Interviewer: The target is the acyl-coenzyme A thioesterase PaaI.

Target sequence: MTSEYAPLLETIVARIPYLGFLGIRFDTAGAELTAVLPYRDDLIGNPLIPALHGGVTAAFLEVTAITGLVWNALHQGRIQPASLTADTLPALPKTIDITVDYLRPGQPRDAFARARINRSGRRYASVHVEAWQEDAQRLFAQGTGHFLMREG

Starting minibinder sequence: SEPLMADLRALIADMPDPRVLDMDLIDIPGDGRSLLEVTLTYIDPATGRRVTETFTRSVVPDDDGEPRIVR

Modelled complex:
Amino acid sequence: MTSEYAPLLETIVARIPYLGFLGIRFDTAGAELTAVLPYRDDLIGNPLIPALHGGVTAAFLEVTAITGLVWNALHQGRIQPASLTADTLPALPKTIDITVDYLRPGQPRDAFARARINRSGRRYASVHVEAWQEDAQRLFAQGTGHFLMREG
Amino acid sequence: SEPLMADLRALIADMPDPRVLDMDLIDIPGDGRSLLEVTLTYIDPATGRRVTETFTRSVVPDDDGEPRIVR
């Protein structure tokens, strides 16, 4: 069951250009989906510190939220595996807004994120996202996003 | 590790002439889980040409602490 959802998730969210461009990966084996941003030198925004680009961090949080919503929809049966083909993929959640709190500089190393869904309906969702590096209890960024869920 | 390599060999067993080019294991802090990224090459049976592919799998320790591919 879980293995069936992981390839479907990957196929569905591959349509997010930033996911491929930033190299974002996902761990689907745990109780919650974890996003992974493997470090590259071109992700640095301020070379003097150095620190991850704020725009990279924001995009990482946004992609994590969207992917979390798709993952949740698969598990709730709102996306049915048997009905999916290359021509019938569901519409991705569309970002209304995202607010990012830059709590501390992102370091030049791998980053990780998780989404917690505050509310998810057929038309609207609110998602909280948190990002960390060495310690999941010491976030470097967090945010809240609101998304349109229309494609039923 | 030998158990992880056995899992990988099983995963790719039906690919023609598979060769692992690179492996990278990304530890996820605080969780005891890792993400394995594998780059491999194999012969595409439709074309007879060698192709290169990268994929990821989740890795967790077994009861003896040895890393194992989930799936």
């Amino acid at each position: 069951m879980t293995s069936e959802y992981a390839p479907l998730l990957e196929t569905i969210v591959a349509r997010i250009p930033y996911l491929g461009f930033l190299g974002i990966r996902f761990d689907t084996a745990g109780a919650e989906l974890t996003a992974v941003l493997p470090y590259r030198d071109d992700l640095i925004g301020n070379p003097l510190i150095p620190a991850l680009h704020g725009g990279v961090t924001a995009a990482f949080l946004e992609v994590t939220a969207i992917t979390g919503l798709v993952w949740n929809a698969l598990h709730q049966g709102r996306i049915q595996p048997a009905s999916l083909t290359a021509d019938t993929l569901p519409a991705l959640p569309k970002t209304i807004d995202i607010t990012v709190d830059y709590l501390r500089p992102g370091q030049p190393r791998d980053a990780f994120a998780r989404a917690r869904i505050n509310r998810s309906g057929r038309r609207y969702a609110s998602v909280h996202v948190e990002a960390w590096q060495e310690d999941a209890q010491r976030l470097f960024a967090q945010g809240t996003g609101h998304f349109l869920m229309r494609e039923g | 590790s030998e158990p992880l390599m056995a899992d990988l060999r099983a995963l790719i067993a039906d690919m023609p002439d598979p060769r692992v080019l690179d492996m990278d294991l990304i530890d996820i802090p605080g969780d005891g889980r890792s993400l394995l990224e594998v780059t491999l090459t194999y012969i595409d049976p439709a074309t007879g040409r060698r192709v290169t592919e990268t994929f990821t799998r989740s890795v967790v320790p077994d009861d003896d602490g040895e890393p194992r591919i989930v799936r």

Designer: All structures and binding changes here are computed predictions, not measurements.

Interviewer: What does D27L, in the binder's first strand, do?

Designer: It gives a poorer predicted binder than the start. A negative charge gives way to a hydrophobic side chain, but neither design can be placed reliably on the target, so contacts cannot explain the result. The start remains the best design so far.

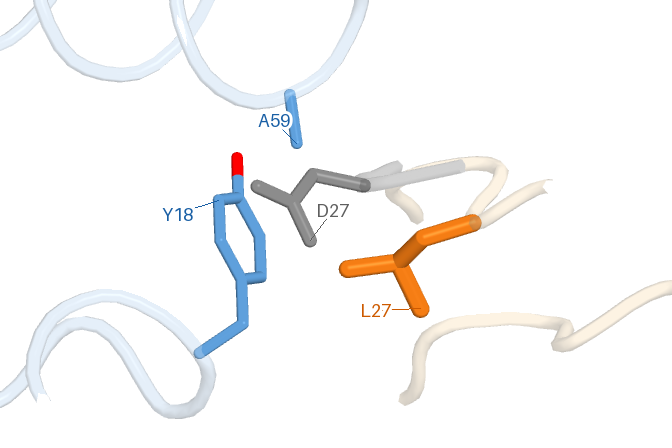
D27L near target Y18 and A59, with the old binder laid onto the new pose, the old side chain gray, the new one orange and target residues blue. Only one of the repeated predictions is pictured each time, with dashes for its possible hydrogen bonds; the description keeps to bonds found in a majority of the models.

Interviewer: What about S58H in the third strand, together with R71M at the binder's C-terminus?

Designer: The pair is predicted to be damaging and is dropped. It swaps a small hydroxyl for a ring and removes a positive charge. The binding arrangement is still uncertain, and neither substitution can be blamed individually.

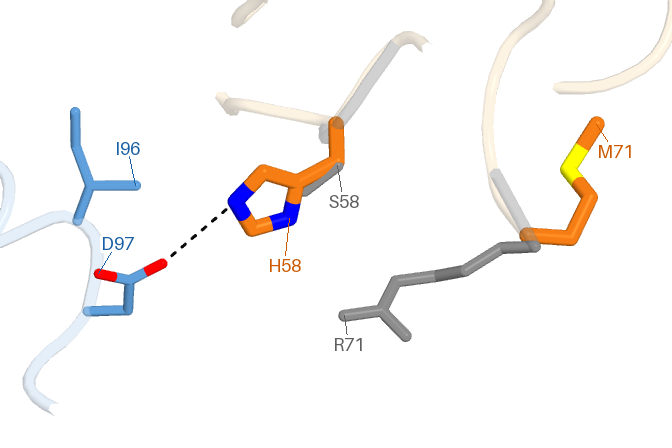
S58H and R71M with target I96 and D97, the old binder laid onto the new pose.

Interviewer: And the binder loop substitutions P29W and R33D?

Designer: This design is also a poorer predicted binder than the start, which stays in place. A rigid proline becomes a bulky aromatic residue and a charge is reversed, but there is no dependable interface from which to read a cause.

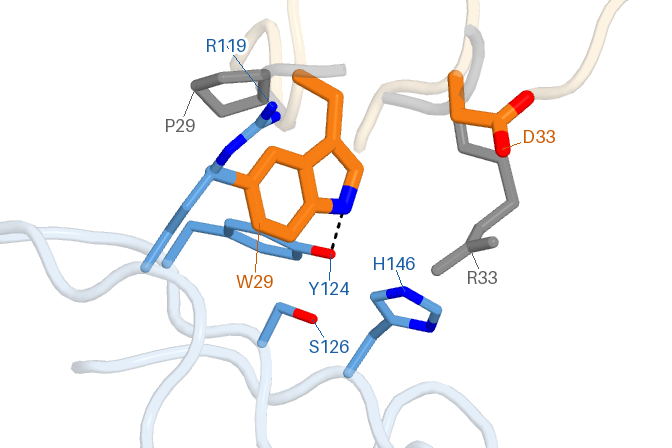
P29W and R33D with target R119, Y124, S126 and H146, the old binder laid onto the new pose.

Interviewer: How does D24R, in the first strand, fare?

Designer: It is predicted to stabilize the complex. The binder now has a well-defined position, in which its R24 forms a salt bridge with D110 in a target loop. The old aspartate would plausibly be repelled by that acidic residue. This becomes the best design so far.

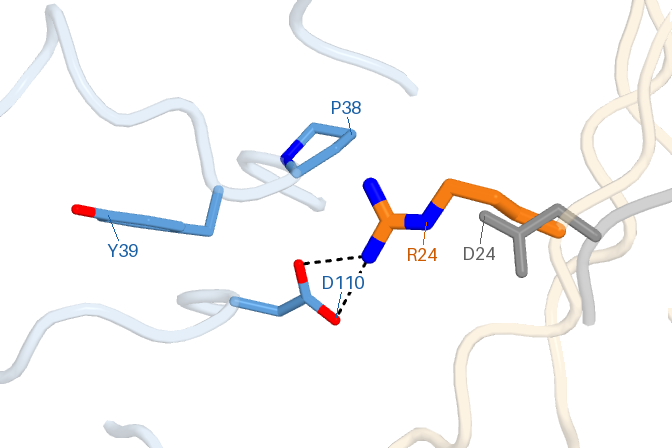
D24R with target P38, Y39 and D110.

Interviewer: With that kept, what does I26T do in the same strand?

Designer: It makes a poorer predicted binder. Binder I26 rests against target V36, P38, D110 and F112, a largely hydrophobic patch. Threonine is smaller and more polar, so it probably covers that patch less well, and the binder's placement becomes uncertain. Isoleucine stays.

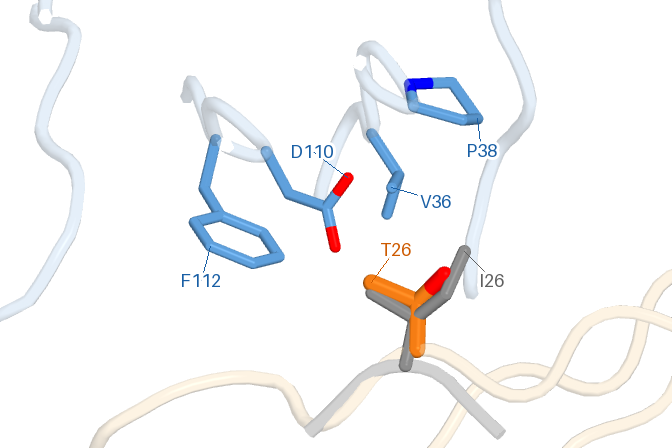
I26T with target V36, P38, D110 and F112.

Interviewer: What happens with P29M, in the loop after that strand?

Designer: It is predicted to be very damaging. Binder P29 lies against target F112, W132 and E134, whereas the methionine design has no reliable binding arrangement. Proline's ring suits aromatic surfaces and restrains the backbone, and a flexible methionine may lose both benefits. Proline is kept.

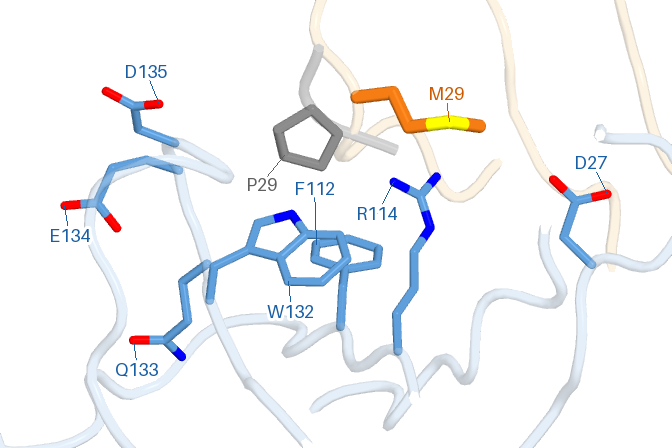
P29M laid onto the earlier design's pose, with target D27, F112, R114, W132 and E134.

Interviewer: And E37D, in the binder's second strand?

Designer: That is predicted to be tolerated, with essentially no change. Both glutamate and the shorter aspartate form a salt bridge with target R25, suggesting that charge matters more here than reach. The best design so far retains E37.

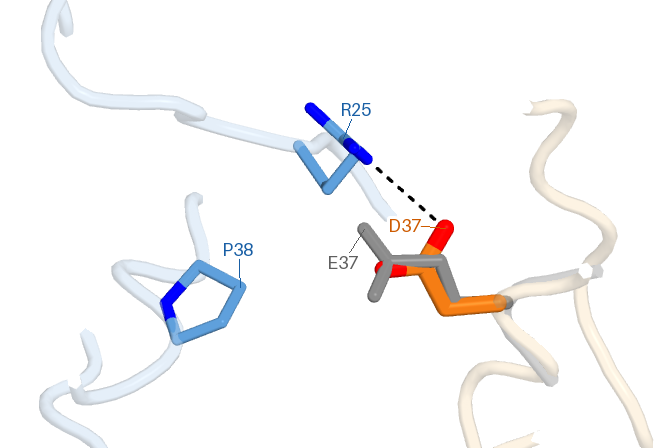
E37D with target R25 and P38.

Interviewer: What about L35Q, also in the second strand?

Designer: It is predicted to destabilize the complex greatly and is not kept. Binder L35 sits against the target's strands at R25, D27 and V36. With glutamine, the binder's position is no longer clear. A likely reason is that a polar amide is costly to bury where leucine supplies nonpolar contact.

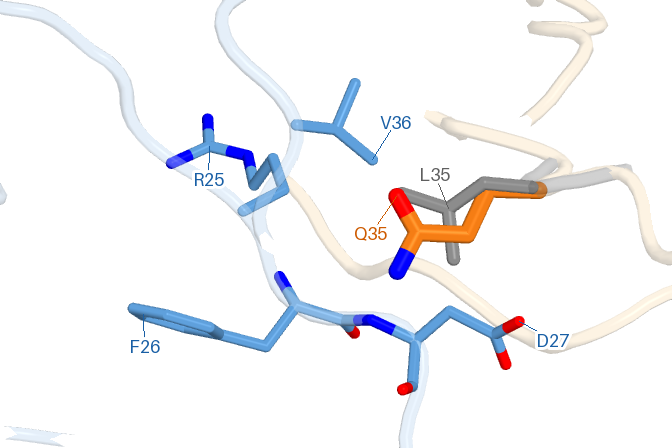
L35Q laid onto the earlier design's pose, with target R25, F26, D27 and V36.

Interviewer: How does T56V, in the third strand, compare?

Designer: Predicted binding is about the same. Threonine and valine have similar shapes, and each rests against target R25, so the hydroxyl seems to add little in this design. The binder keeps T56.

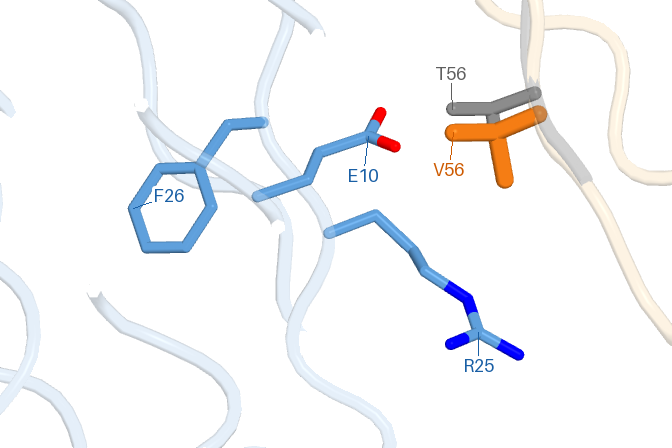
T56V with target E10, R25 and F26.

Interviewer: What do I26W in the first strand and R33N in the loop do together?

Designer: They give a better predicted binder, and both carry forward. Binder W26 contacts target V36, P38 and D110, though it misses isoleucine's contact with F112. Binder N33 hydrogen-bonds to target D27, replacing arginine's salt bridge there. It also gives up contact with target A29, but removes a positive charge close to target R114.

Elsewhere, binder I28 gains contact with target T34, binder L35 with target F26, and binder P29 gains a backbone hydrogen bond to target W132. Binder R24 loses its salt bridge. A broader aromatic surface and less repulsion may both help, but their contributions cannot be separated here.

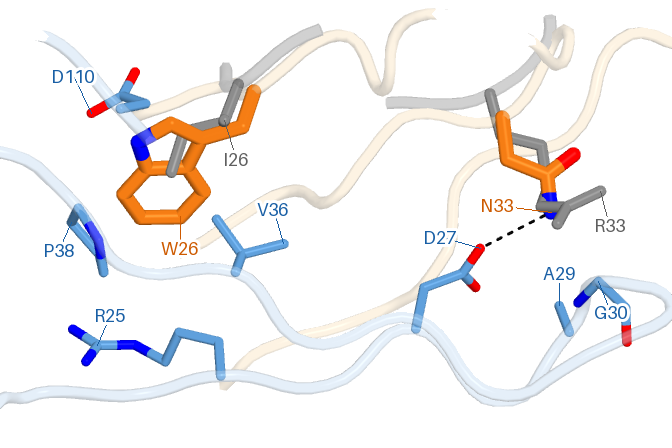
I26W and R33N with target R25, D27, A29, V36, P38 and D110.

Interviewer: On that design, what is the effect of T56S?

Designer: It is predicted to be damaging, so threonine stays. Serine lacks threonine's methyl group, but both residues only graze target R25, and the contacts do not explain the difference.

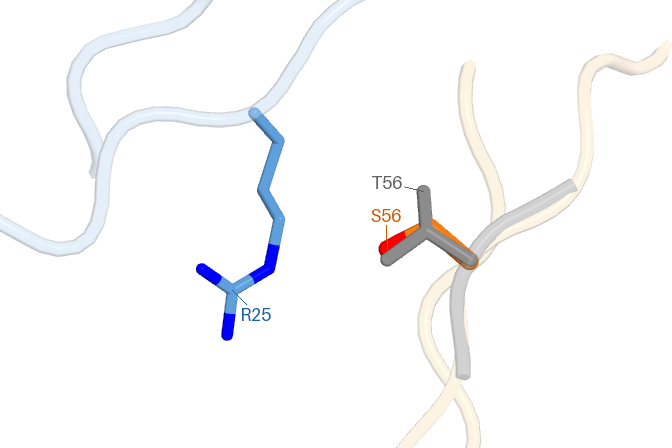
T56S with target R25.

Interviewer: And E37R, in the second strand?

Designer: That design is a poorer predicted binder and is set aside. Binder E37's salt bridge with target R25 disappears, and the new arginine finds no lasting partner on the target. Binder T56 gains a hydrogen bond to target R25, apparently too little to compensate. Together with E37D, this suggests a preference for negative charge here.

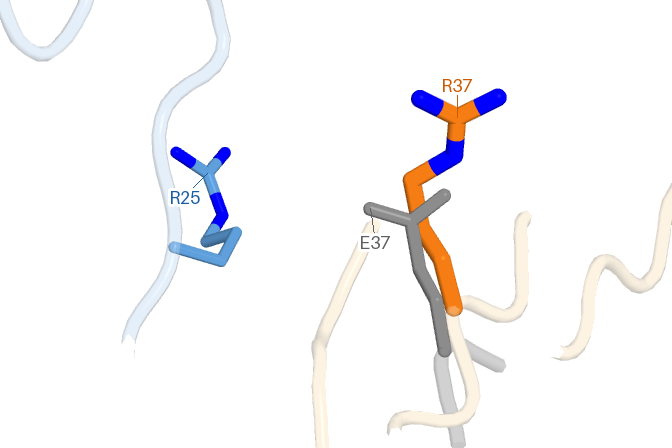
E37R with target R25.

Interviewer: What does L35I do?

Designer: It is predicted to be advantageous and joins the best design so far. Isoleucine touches the same target residues as leucine: R25, F26, D27 and V36. Around it, binder W26 gains contact with target R25 and F112, and binder T56 hydrogen-bonds to target R25, while binder P29 loses its backbone hydrogen bond to target W132. Isoleucine branches close to the backbone, which suits strands and may seat this one better.

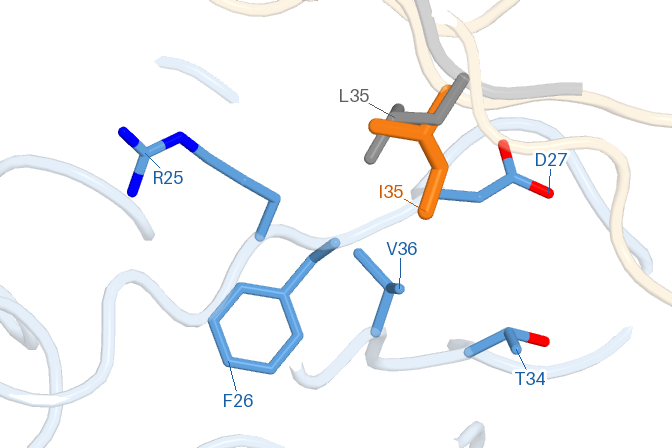
L35I with target R25, F26, D27, T34 and V36.

Interviewer: How does T56S fare on this design?

Designer: Here it is predicted to stabilize the complex, and it is kept. Binder S56 still lies against target R25 but lacks threonine's hydrogen bond to it, so the contacts offer no clear reason for the gain. The same substitution is unfavorable when the binder has L35, which suggests that its effect depends on the surrounding residues.

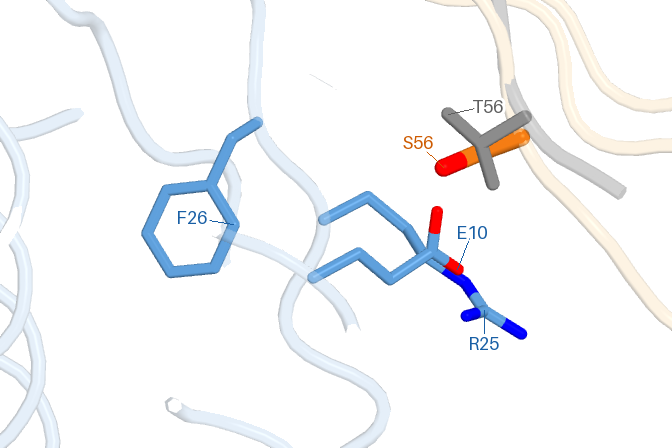
T56S with target E10, R25 and F26.

Interviewer: What about R24F and E37M, in the first and second strands?

Designer: The result is a far poorer predicted binder, and neither is kept. Beforehand, binder R24 only brushes target P38, while binder E37 lies along target R25 and forms a salt bridge with it. Afterwards the binder cannot be placed with confidence. Losing that bridge is a plausible cause, but the phenylalanine could contribute too.

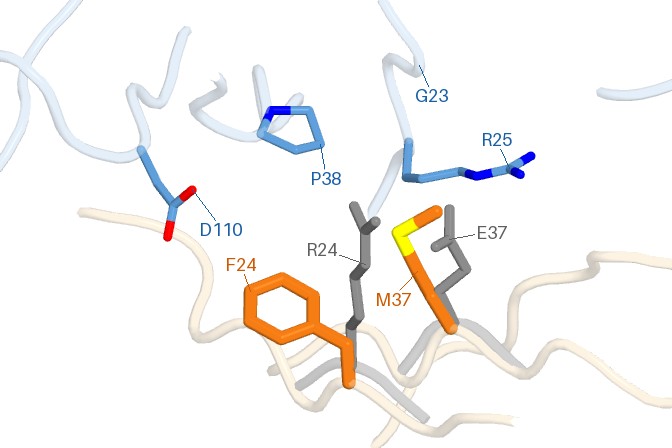
R24F and E37M laid onto the earlier design's pose, with target G23, R25, P38 and D110.

Interviewer: And D31E, in the binder's loop?

Designer: It is predicted to be highly damaging. Binder D31 forms a salt bridge with target R114 while sitting near the negative charge of target D27. Glutamate loses the bridge but remains near that like charge. The extra methylene seems to misplace the carboxylate, leaving repulsion without the attraction. Aspartate stays.

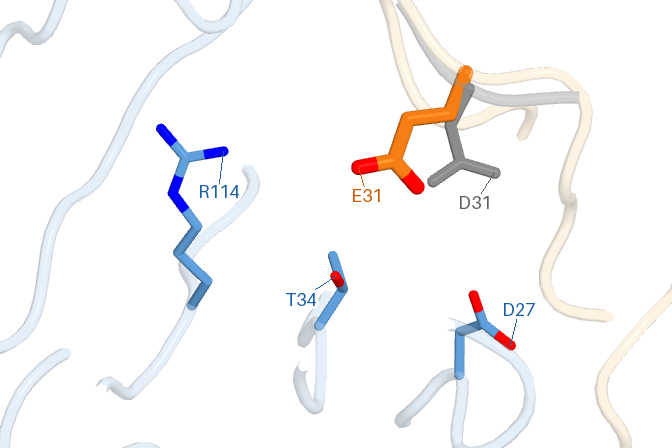
D31E with target D27, T34 and R114.

Interviewer: What happens when P29K is combined with I35R?

Designer: They are predicted to destabilize the complex severely and are dropped. Binder P29 meets target F112, W132 and E134, and binder I35 meets target R25, F26, D27 and V36. With both replaced, no convincing arrangement emerges. Long, positively charged side chains probably fit poorly where compact nonpolar ones sit, though this design cannot apportion the loss.

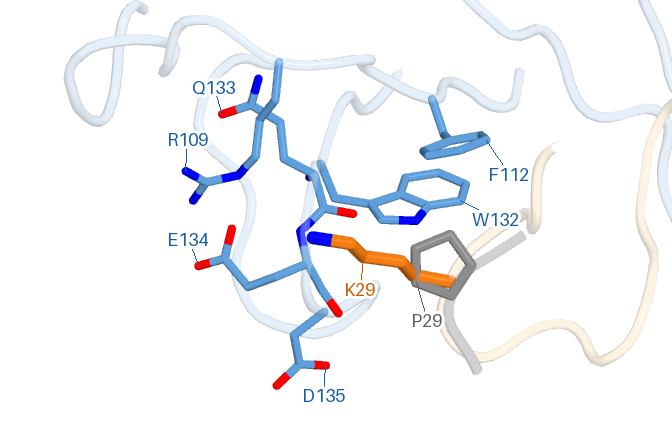
P29K laid onto the earlier design's pose, with target R109, F112, W132 and E134.

Interviewer: How does W26S, in the first strand, compare?

Designer: It is a poorer predicted binder, so tryptophan stays. Serine preserves a hydrogen bond to target D110 but loses the ring's packing against target R25, V36, P38, D110 and F112. Binder S58 also loses its hydrogen bond to the backbone of target A29. Binder R24 gains contact with target P38, a hydrogen bond to the Y39 backbone and a salt bridge with D110, yet these apparently do not make up for the lost surface.

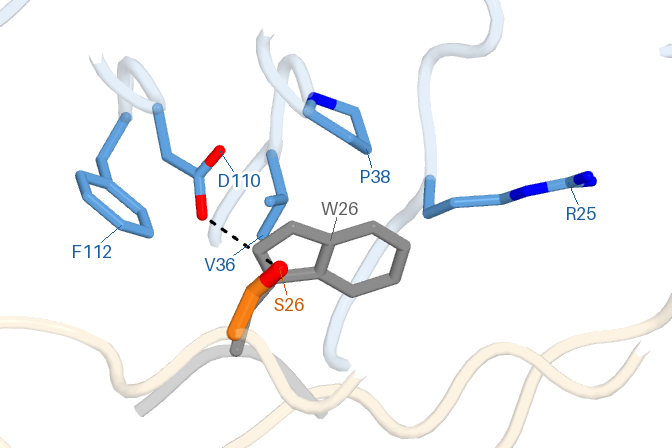
W26S with target R25, V36, P38, D110 and F112.

Interviewer: Which design is best overall?

Designer: The one carrying D24R, I26W, R33N, L35I and T56S. It is a far better predicted binder than the start and has a confidently modelled interface.

Final sequence: SEPLMADLRALIADMPDPRVLDMRLWDIPGDGNSILEVTLTYIDPATGRRVTETFSRSVVPDDDGEPRIVR

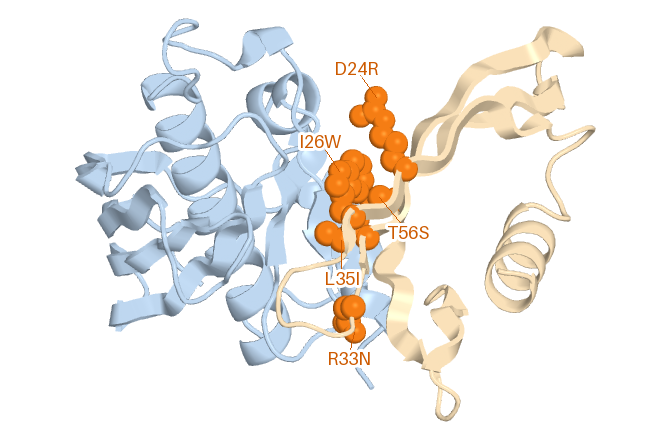
The whole final complex, with the target pale blue, the binder pale orange and the side chains that differ from the start as orange spheres.

Interviewer: What does this target want from a binder?

Designer: The predictions favor nonpolar cover over the target's strands. That means a large hydrophobic residue at binder position 26 against target V36, P38 and F112, proline at 29 against target F112 and W132, and isoleucine at 35 against target R25, F26, D27 and V36. Binder I28 adds contact with target D27, T34 and F112, although no substitution tests it.

Around that core, they favor well-placed polar partners: either acidic residue at binder position 37 for target R25, and aspartate rather than glutamate at 31 for target R114. Binder N33 and S58 hydrogen-bond to target D27, and S58 also reaches the backbone of target T28 and A29. Arginine is preferred to aspartate at binder position 24, though its salt bridge is absent from the final design, and the preference at 56 depends on context.

The predictions argue against small polar residues at binder position 26, glutamine at 35, replacing the proline at 29, lengthening the acid at 31 and reversing the charge at 37.